Designing a minibinder against a rifampin ADP-ribosyltransferase

Our target is NAD(+)--rifampin ADP-ribosyltransferase from Actinomycetes, an enzyme that inactivates the antibiotic rifampin. The site is mostly loops, with some helical stretches, and mixes hydrophobic side chains, charges and exposed backbone.

The target sequence is: MPSTPKPFEVHESGAFLHGTKADLAVGDLLVPGRRSNFEEGRIMNHVYVTQTLDAAVWGAELAAGEARGRIYIVEPQGPVQDDPNVTDKKLPGNPTRSYRTREPVRIVGEITDWVGHSPEQLQAMRDTLADLRRRGLAVIYD

We start from this two-helix binder of 76 residues: MEELEELARLYLGAMIFTAQGYLGMIANYLERIRNAGEEEREELKRRLRRLLGYFYRDMSEMMRDFMREFLERLRR

Computed backbone of the complex, before any changes:
């Protein structure tokens, strides 16, 4: 039998996810102004959201801080735009369905039964980001 | 034709990266299942099935988007 889970167990198509290490509750508003995960000391002007679980897992794992990663189901309170850090400027398309907004997002649920990427994948990603920072190539469009 | 090649790199590259991410997550669940007691193992299997549902949906949506964009441009 095809099993279509409830929205908060396997989110509905088109739902937005936000990966983070913040401890939030349903009903909370997450506002722009959090510290950058990629450029230390920078205050971000957007909240970043995605419609793919894999991208949300990366967000949860790479978020600043020592807390465990969390993946929330969110409702943006205003318009969203393509995330320019993962989309091509010359071609239409947003393969990971990744977006950002200058408006708050409301927490409406949490995906609690996910696991992270392998330790090897995490280390490779962190090494890549560190190398880009050393070379001055870690540019974030915010 | 240059545009079509770059579009394929964008979408298929993202799909490959995403599939590799899911491979790691699947491996993580399989390791946990191998080490779990009887009761915990069944819950982990249920969660793995749900992960596979996410995998199927994410990849299907990406493939659908790729086909739409690629075929639209191929007609031009």
């Amino acid at each position: 039998m095809p099993s279509t889970p409830k929205p908060f167990e396997v989110h509905e198509s088109g739902a937005f996810l936000h990966g983070t290490k913040a401890d939030l509750a349903v009903g909370d508003l997450l506002v722009p102004g959090r510290r950058s995960n990629f450029e230390e000391g920078r205050i971000m002007n957007h909240v970043y959201v995605t419609q793919t679980l894999d991208a949300a897992v990366w967000g949860a794992e790479l978020a600043a801080g020592e807390a465990r990663g969390r993946i929330y189901i969110v409702e943006p309170q205003g318009p969203v735009q393509d995330d320019p850090n993962v989309t091509d400027k010359k071609l239409p398309g947003n393969p990971t369905r990744s977006y950002r907004t200058r408006e708050p997002v409301r927490i409406v649920g949490e995906i609690t039964d996910w696991v992270g990427h392998s330790p090897e994948q995490l280390q490779a990603m962190r090494d890549t980001l560190a190398d880009l920072r050393r070379r001055g190539l870690a540019v974030i469009y915010d | 034709m240059e545009e079509l090649e770059e579009l394929a790199r964008l979408y298929l590259g993202a799909m490959i990266f995403t599939a590799q991410g899911y491979l790691g997550m699947i491996a993580n669940y399989l390791e946990r299942i191998r080490n779990a007691g009887e009761e915990e193992r069944e819950e982990l299997k249920r969660r793995l099935r749900r992960l596979l549902g996410y995998f199927y949906r994410d990849m299907s949506e990406m493939m659908r988007d790729f086909m739409r964009e690629f075929l639209e441009r191929l007609r031009r």

Every structure and binding effect here is a model's prediction, and none is an experimental finding. We compare each mutant with the reference, the best design so far, and carry its mutations forward only if it does better. Mutations are always in the binder.

Gln20 makes a backbone hydrogen bond with the target's Gln121. With leucine in place of Gln20, does the binder hold on more or less avidly? Apparently neither; predicted binding looks unchanged. Leucine keeps the bond, which presumably has no need of the glutamine side chain.

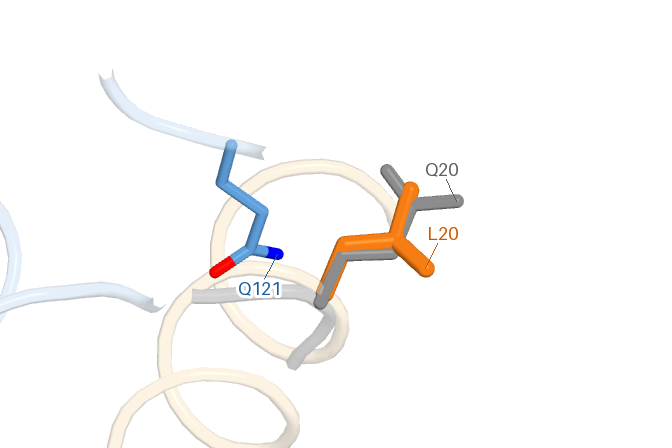
Leucine in place of Gln20 beside target Gln121, with the old side chain gray, the new one orange and the target blue. Each close-up shows one of several predicted models, with close polar atoms joined by dashes; the description keeps to bonds found in a majority of the models.

Tyr22 rests against target Leu53 and Asp54, while the binder's Leu51 grazes that same leucine. Suppose I claim that alanine in place of Tyr22, with arginine in place of Leu51, makes a better binder. Do you agree? You should disagree; predicted binding is far worse, and no reliable pose emerges. Losing the ring or putting a charge near hydrophobic surface could each be responsible.

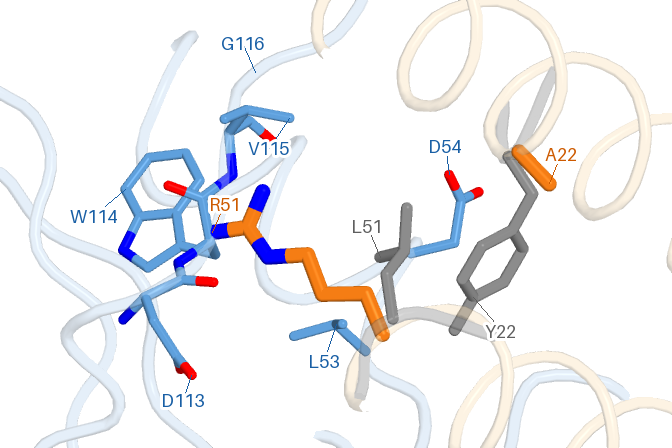
Arginine in place of Leu51 and alanine in place of Tyr22, overlaid on the reference pose near target Leu53, Asp54 and Val115.

Leu10 touches target Pro95, and Gly21 just brushes target Asp54, His117 and Gln121. What is your call on isoleucine in place of Leu10 with serine in place of Gly21: keep, cut or indifferent? Indifferent; modelled binding is flat. Isoleucine adds target Asp88, and serine hydrogen-bonds to target Asp54, Trp58 and Gln121, but packing lost elsewhere may cancel those gains.

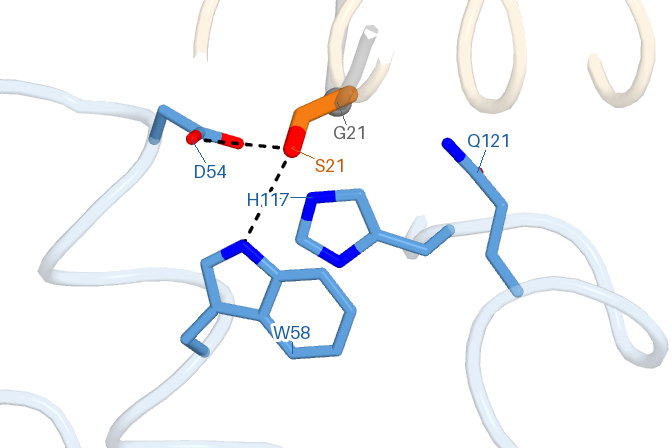
Serine in place of Gly21, among target Asp54, Trp58, His117 and Gln121.

Arg47 lies against target Asp113. Is binding tighter or looser with tyrosine in place of Arg47? Neither, the prediction suggests. Tyrosine touches the same aspartate, so a positive charge seems dispensable here.

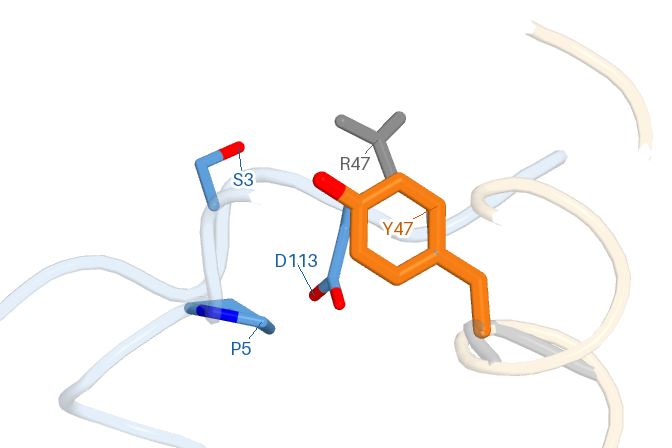
Tyrosine in place of Arg47, with target Ser3, Pro5 and Asp113.

Leu10 sits on target Pro95, and Phe17 on target Trp58 and Met125. Would you agree that tyrosine in place of Leu10, with arginine in place of Phe17, improves the binder? Disagree; it is predicted to bind far worse, with no dependable placement. Trading a hydrophobic ring for a charge is a plausible cause, though the tyrosine may contribute.

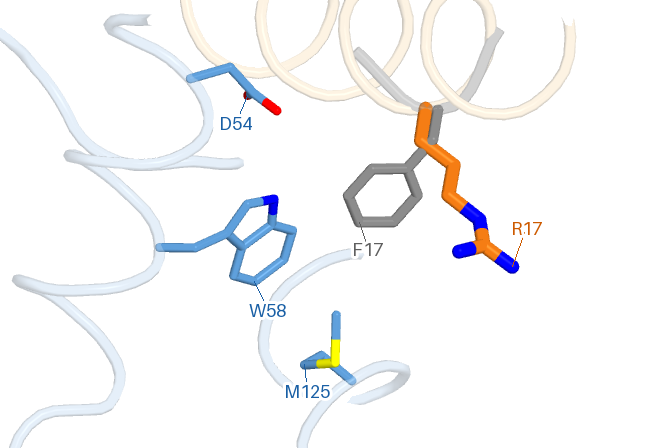
Arginine in place of Phe17, overlaid on the reference pose beside target Asp54, Trp58 and Met125.

Leu7 only skims target Leu91 and Pro92. Should we keep valine in place of Leu7, cut it, or shrug? Shrug; computed binding is about level. Valine settles against target Leu91, apparently too modest a change to matter.

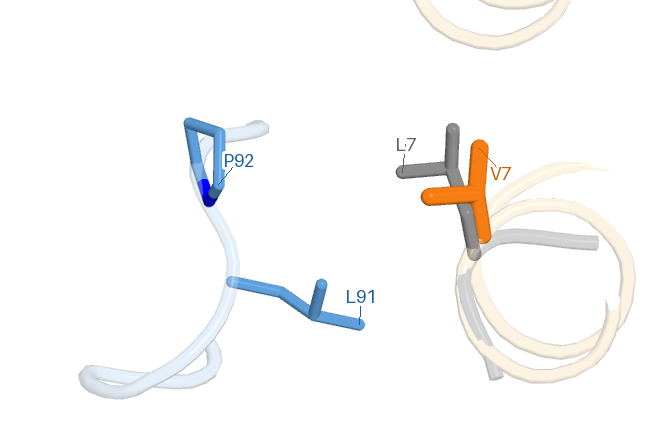
Valine in place of Leu7, near target Leu91 and Pro92.

Asn28 touches target Val115 and hydrogen-bonds to the backbone of target Gly116, while Arg57 bonds to both backbone and side chain of target His11. With serine in place of Asn28 and glutamate in place of Arg57, is binding more or less avid? Less avid, by prediction. Serine hardly reaches the valine, or glutamate the histidine. The lost hydrogen bonds probably matter, but we cannot divide the blame.

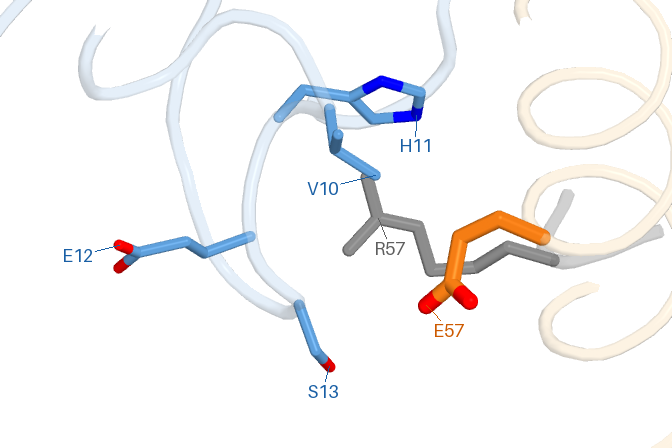
Glutamate in place of Arg57, along target Val10 through Ser13.

Next to Arg57, with its hold on target His11, Asp58 touches target Thr52 and bonds to the backbone of target Leu53. Say I claim that glutamate in place of Arg57 and leucine in place of Asp58 improve binding. Agree or disagree? Disagree; modelled binding is far worse, and the pose is uncertain. Leucine's side chain cannot hydrogen-bond, and glutamate cannot donate as arginine does, so both attachments probably suffer.

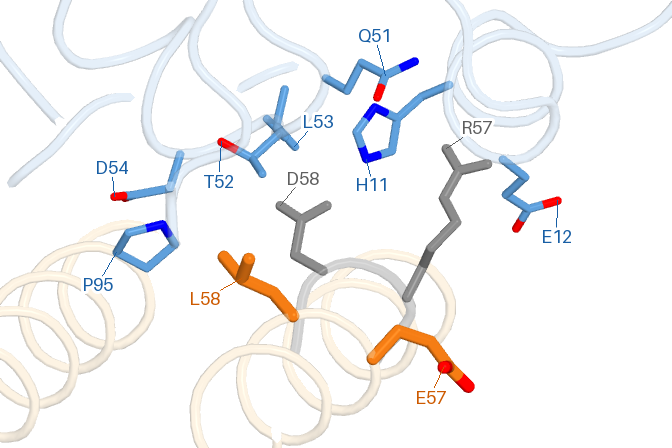
Leucine in place of Asp58 and glutamate in place of Arg57, near target His11, Thr52 and Leu53.

Recall that Asn28 meets target Val115 and the backbone of Gly116. What is your call on phenylalanine in place of Asn28, alone? Cut; predicted binding worsens. There is no trustworthy pose to inspect, but a small polar amide may suit that exposed backbone better than a bulky ring.

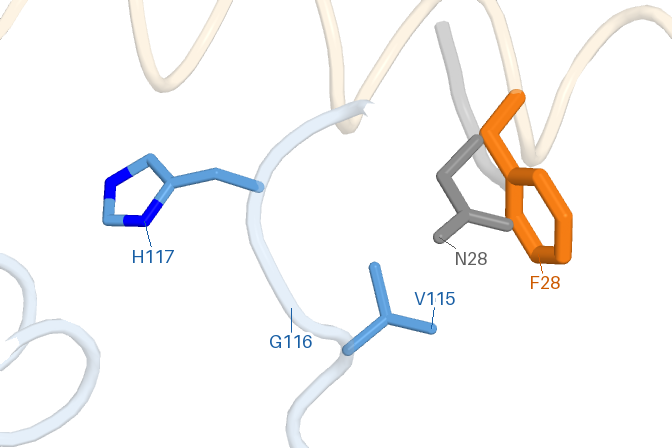
Phenylalanine in place of Asn28, beside target Val115, Gly116 and His117.

Gly13 has no lasting contact with the target, and Arg73 leans on target Pro92. Does alanine in place of Gly13, with isoleucine in place of Arg73, tighten or loosen binding? It tightens it in the model, and this mutant becomes the reference. Isoleucine stays on the proline, alanine makes no steady contact, and the binder's Tyr54 and Arg57 gain hydrogen bonds. Alanine may steady the helix, and isoleucine may suit proline's nonpolar ring, but neither is tested alone.

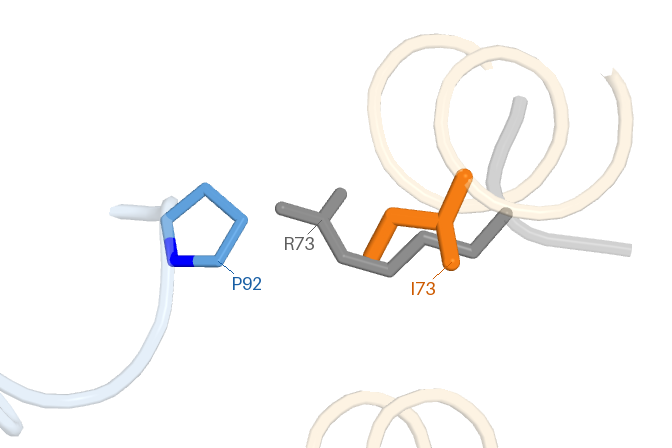
Isoleucine in place of Arg73, beside target Pro92.

Met62 presses against target Pro95. Would you accept that valine in place of Met62 makes a better binder? Reject the claim; computed binding is far worse. Valine scarcely reaches the proline, and the binder's Glu6, Tyr11 and Thr18 lose contacts too. Methionine's length seems to support packing beyond its own position.

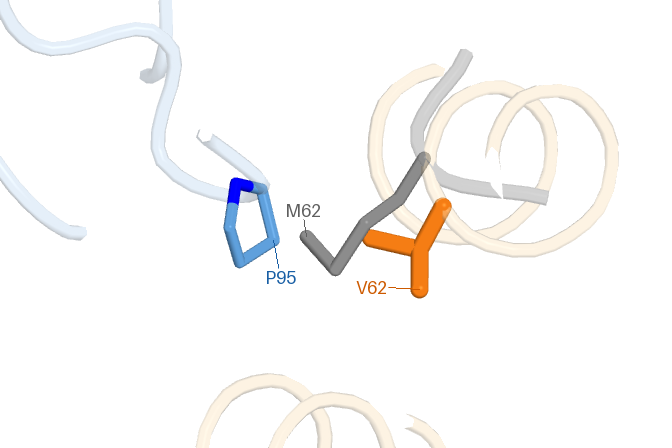
Valine in place of Met62, near target Pro95.

Leu10 now touches target Leu91 and Pro95. Keep, cut or indifferent for phenylalanine in place of Leu10? Keep; predicted binding improves, giving us a new reference. The ring retains both contacts and adds target Thr87, probably because its broad face covers more of the loop.

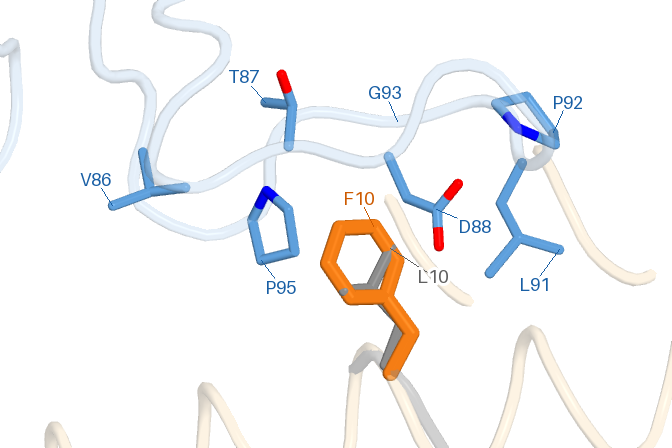
Phenylalanine in place of Leu10, by the target loop bearing Thr87, Leu91 and Pro95.

Phe10 covers that loop, while Phe17 meets target Trp58 and Met125. With arginine in place of Phe10 and leucine in place of Phe17, is binding more or less avid? Far less avid, the model says. Arginine bonds to the backbone of target Leu91, Pro92 and Gly93, while leucine merely grazes target Asp54. The new bonds apparently cannot repay the loss of both rings' packing.

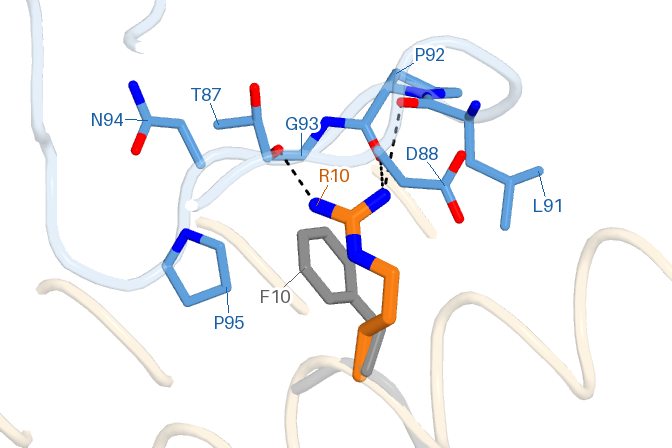
Arginine in place of Phe10, near target Leu91, Pro92, Gly93 and Pro95.

In the reference, Leu7 rests on target Pro92. Suppose I say lysine in place of Leu7 binds better. Are you with me? You should not be; it is predicted to bind worse. Lysine bonds to the proline's backbone, but the binder's Glu69 and Ile73 lose their packing on that residue. Nonpolar cover seems worth more here than the bond.

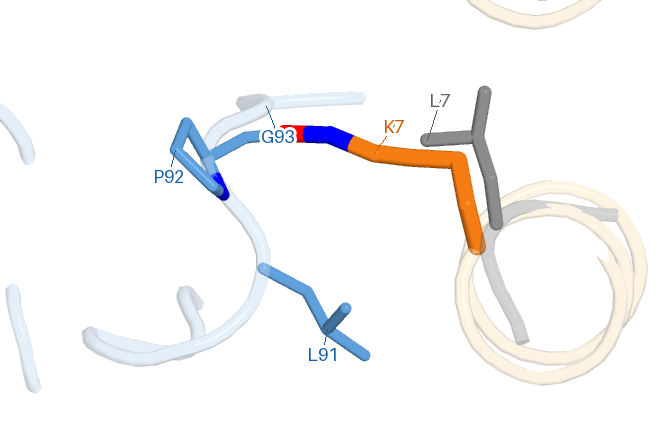
Lysine in place of Leu7, with target Leu91, Pro92 and Gly93.

Phe10 spans target Thr87, Leu91 and Pro95. How would you call isoleucine in place of Phe10? Cut; modelled binding worsens. Isoleucine packs only against target Asp88, suggesting that hydrophobicity needs the appropriate size and shape as well.

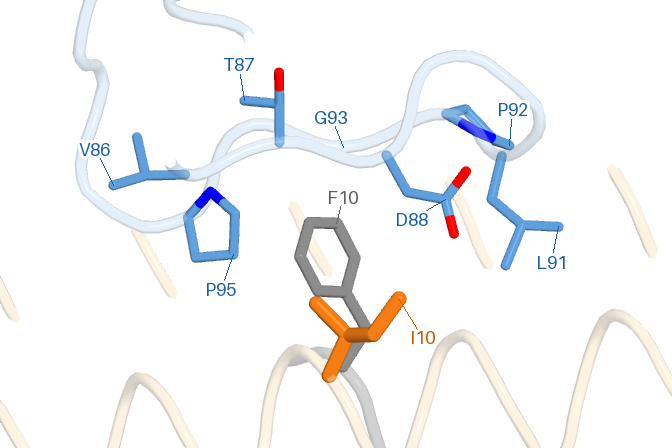
Isoleucine in place of Phe10, near target Thr87, Asp88, Leu91 and Pro95.

Tyr11 lies over target Gly93 and Pro95. Does tryptophan in place of Tyr11 make binding more or less avid? More avid, by prediction, so this becomes the reference. Tryptophan keeps both contacts and hydrogen-bonds to the backbone of target Pro92, while the binder's Phe10 also reaches target Asp88. The likely advantage is a bond gained with the packing preserved.

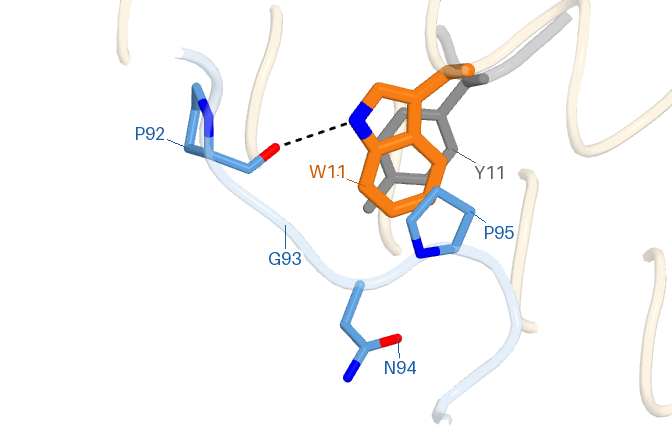
Tryptophan in place of Tyr11, along target Pro92 through Pro95.

Arg64 sits close to another positive charge, target Arg97. Do you agree that glutamate in place of Arg64 makes a better binder? Disagree; computed binding is about equal, and the reference stands. The like charges no longer meet, but glutamate finds no steady partner, so perhaps the repulsion costs little.

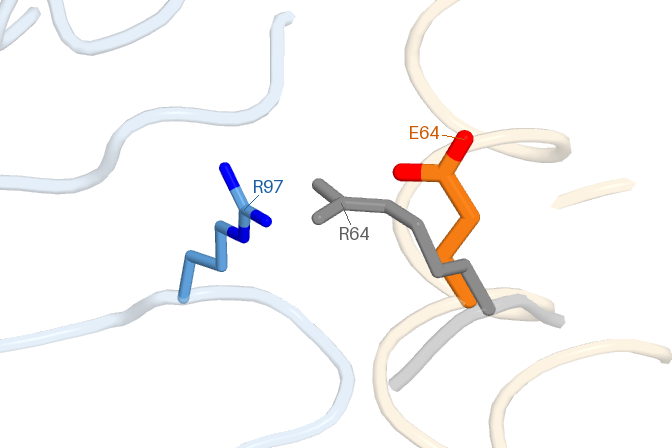
Glutamate in place of Arg64, with target Arg97.

The best design therefore has phenylalanine in place of Leu10, tryptophan in place of Tyr11, alanine in place of Gly13 and isoleucine in place of Arg73. It is predicted to bind far better than the starting design.

Its sequence is: MEELEELARFWLAAMIFTAQGYLGMIANYLERIRNAGEEEREELKRRLRRLLGYFYRDMSEMMRDFMREFLEILRR

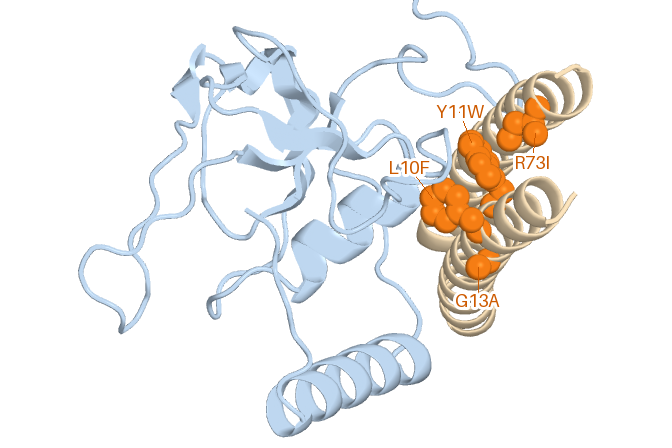
The final complex, with the target pale blue, the binder pale orange and the mutated side chains as orange spheres.

So what does this target want? The predictions favor nonpolar cover for its loop from Thr87 to Pro95: phenylalanine at binder position 10, tryptophan at 11 for packing plus a hydrogen bond, a long methionine at 62 and an aliphatic residue at 7. They favor alanine at 13 and isoleucine at 73 as a pair.

They also favor keeping the binder's Asn28 against the backbone of target Gly116. On the weaker evidence of paired mutations, they support aromatic rings at binder positions 17 and 22, facing target Trp58 and Leu53 respectively, and hydrogen bonding from the binder's Arg57 and Asp58. Binder positions 20, 47 and 64 tolerate the replacements tried.

The predictions discourage shortening the side chains that reach target Pro95, trading hydrophobic packing for charged groups, and removing polar side chains that grip the target's backbone. A new hydrogen bond looks most useful when the packing around it survives.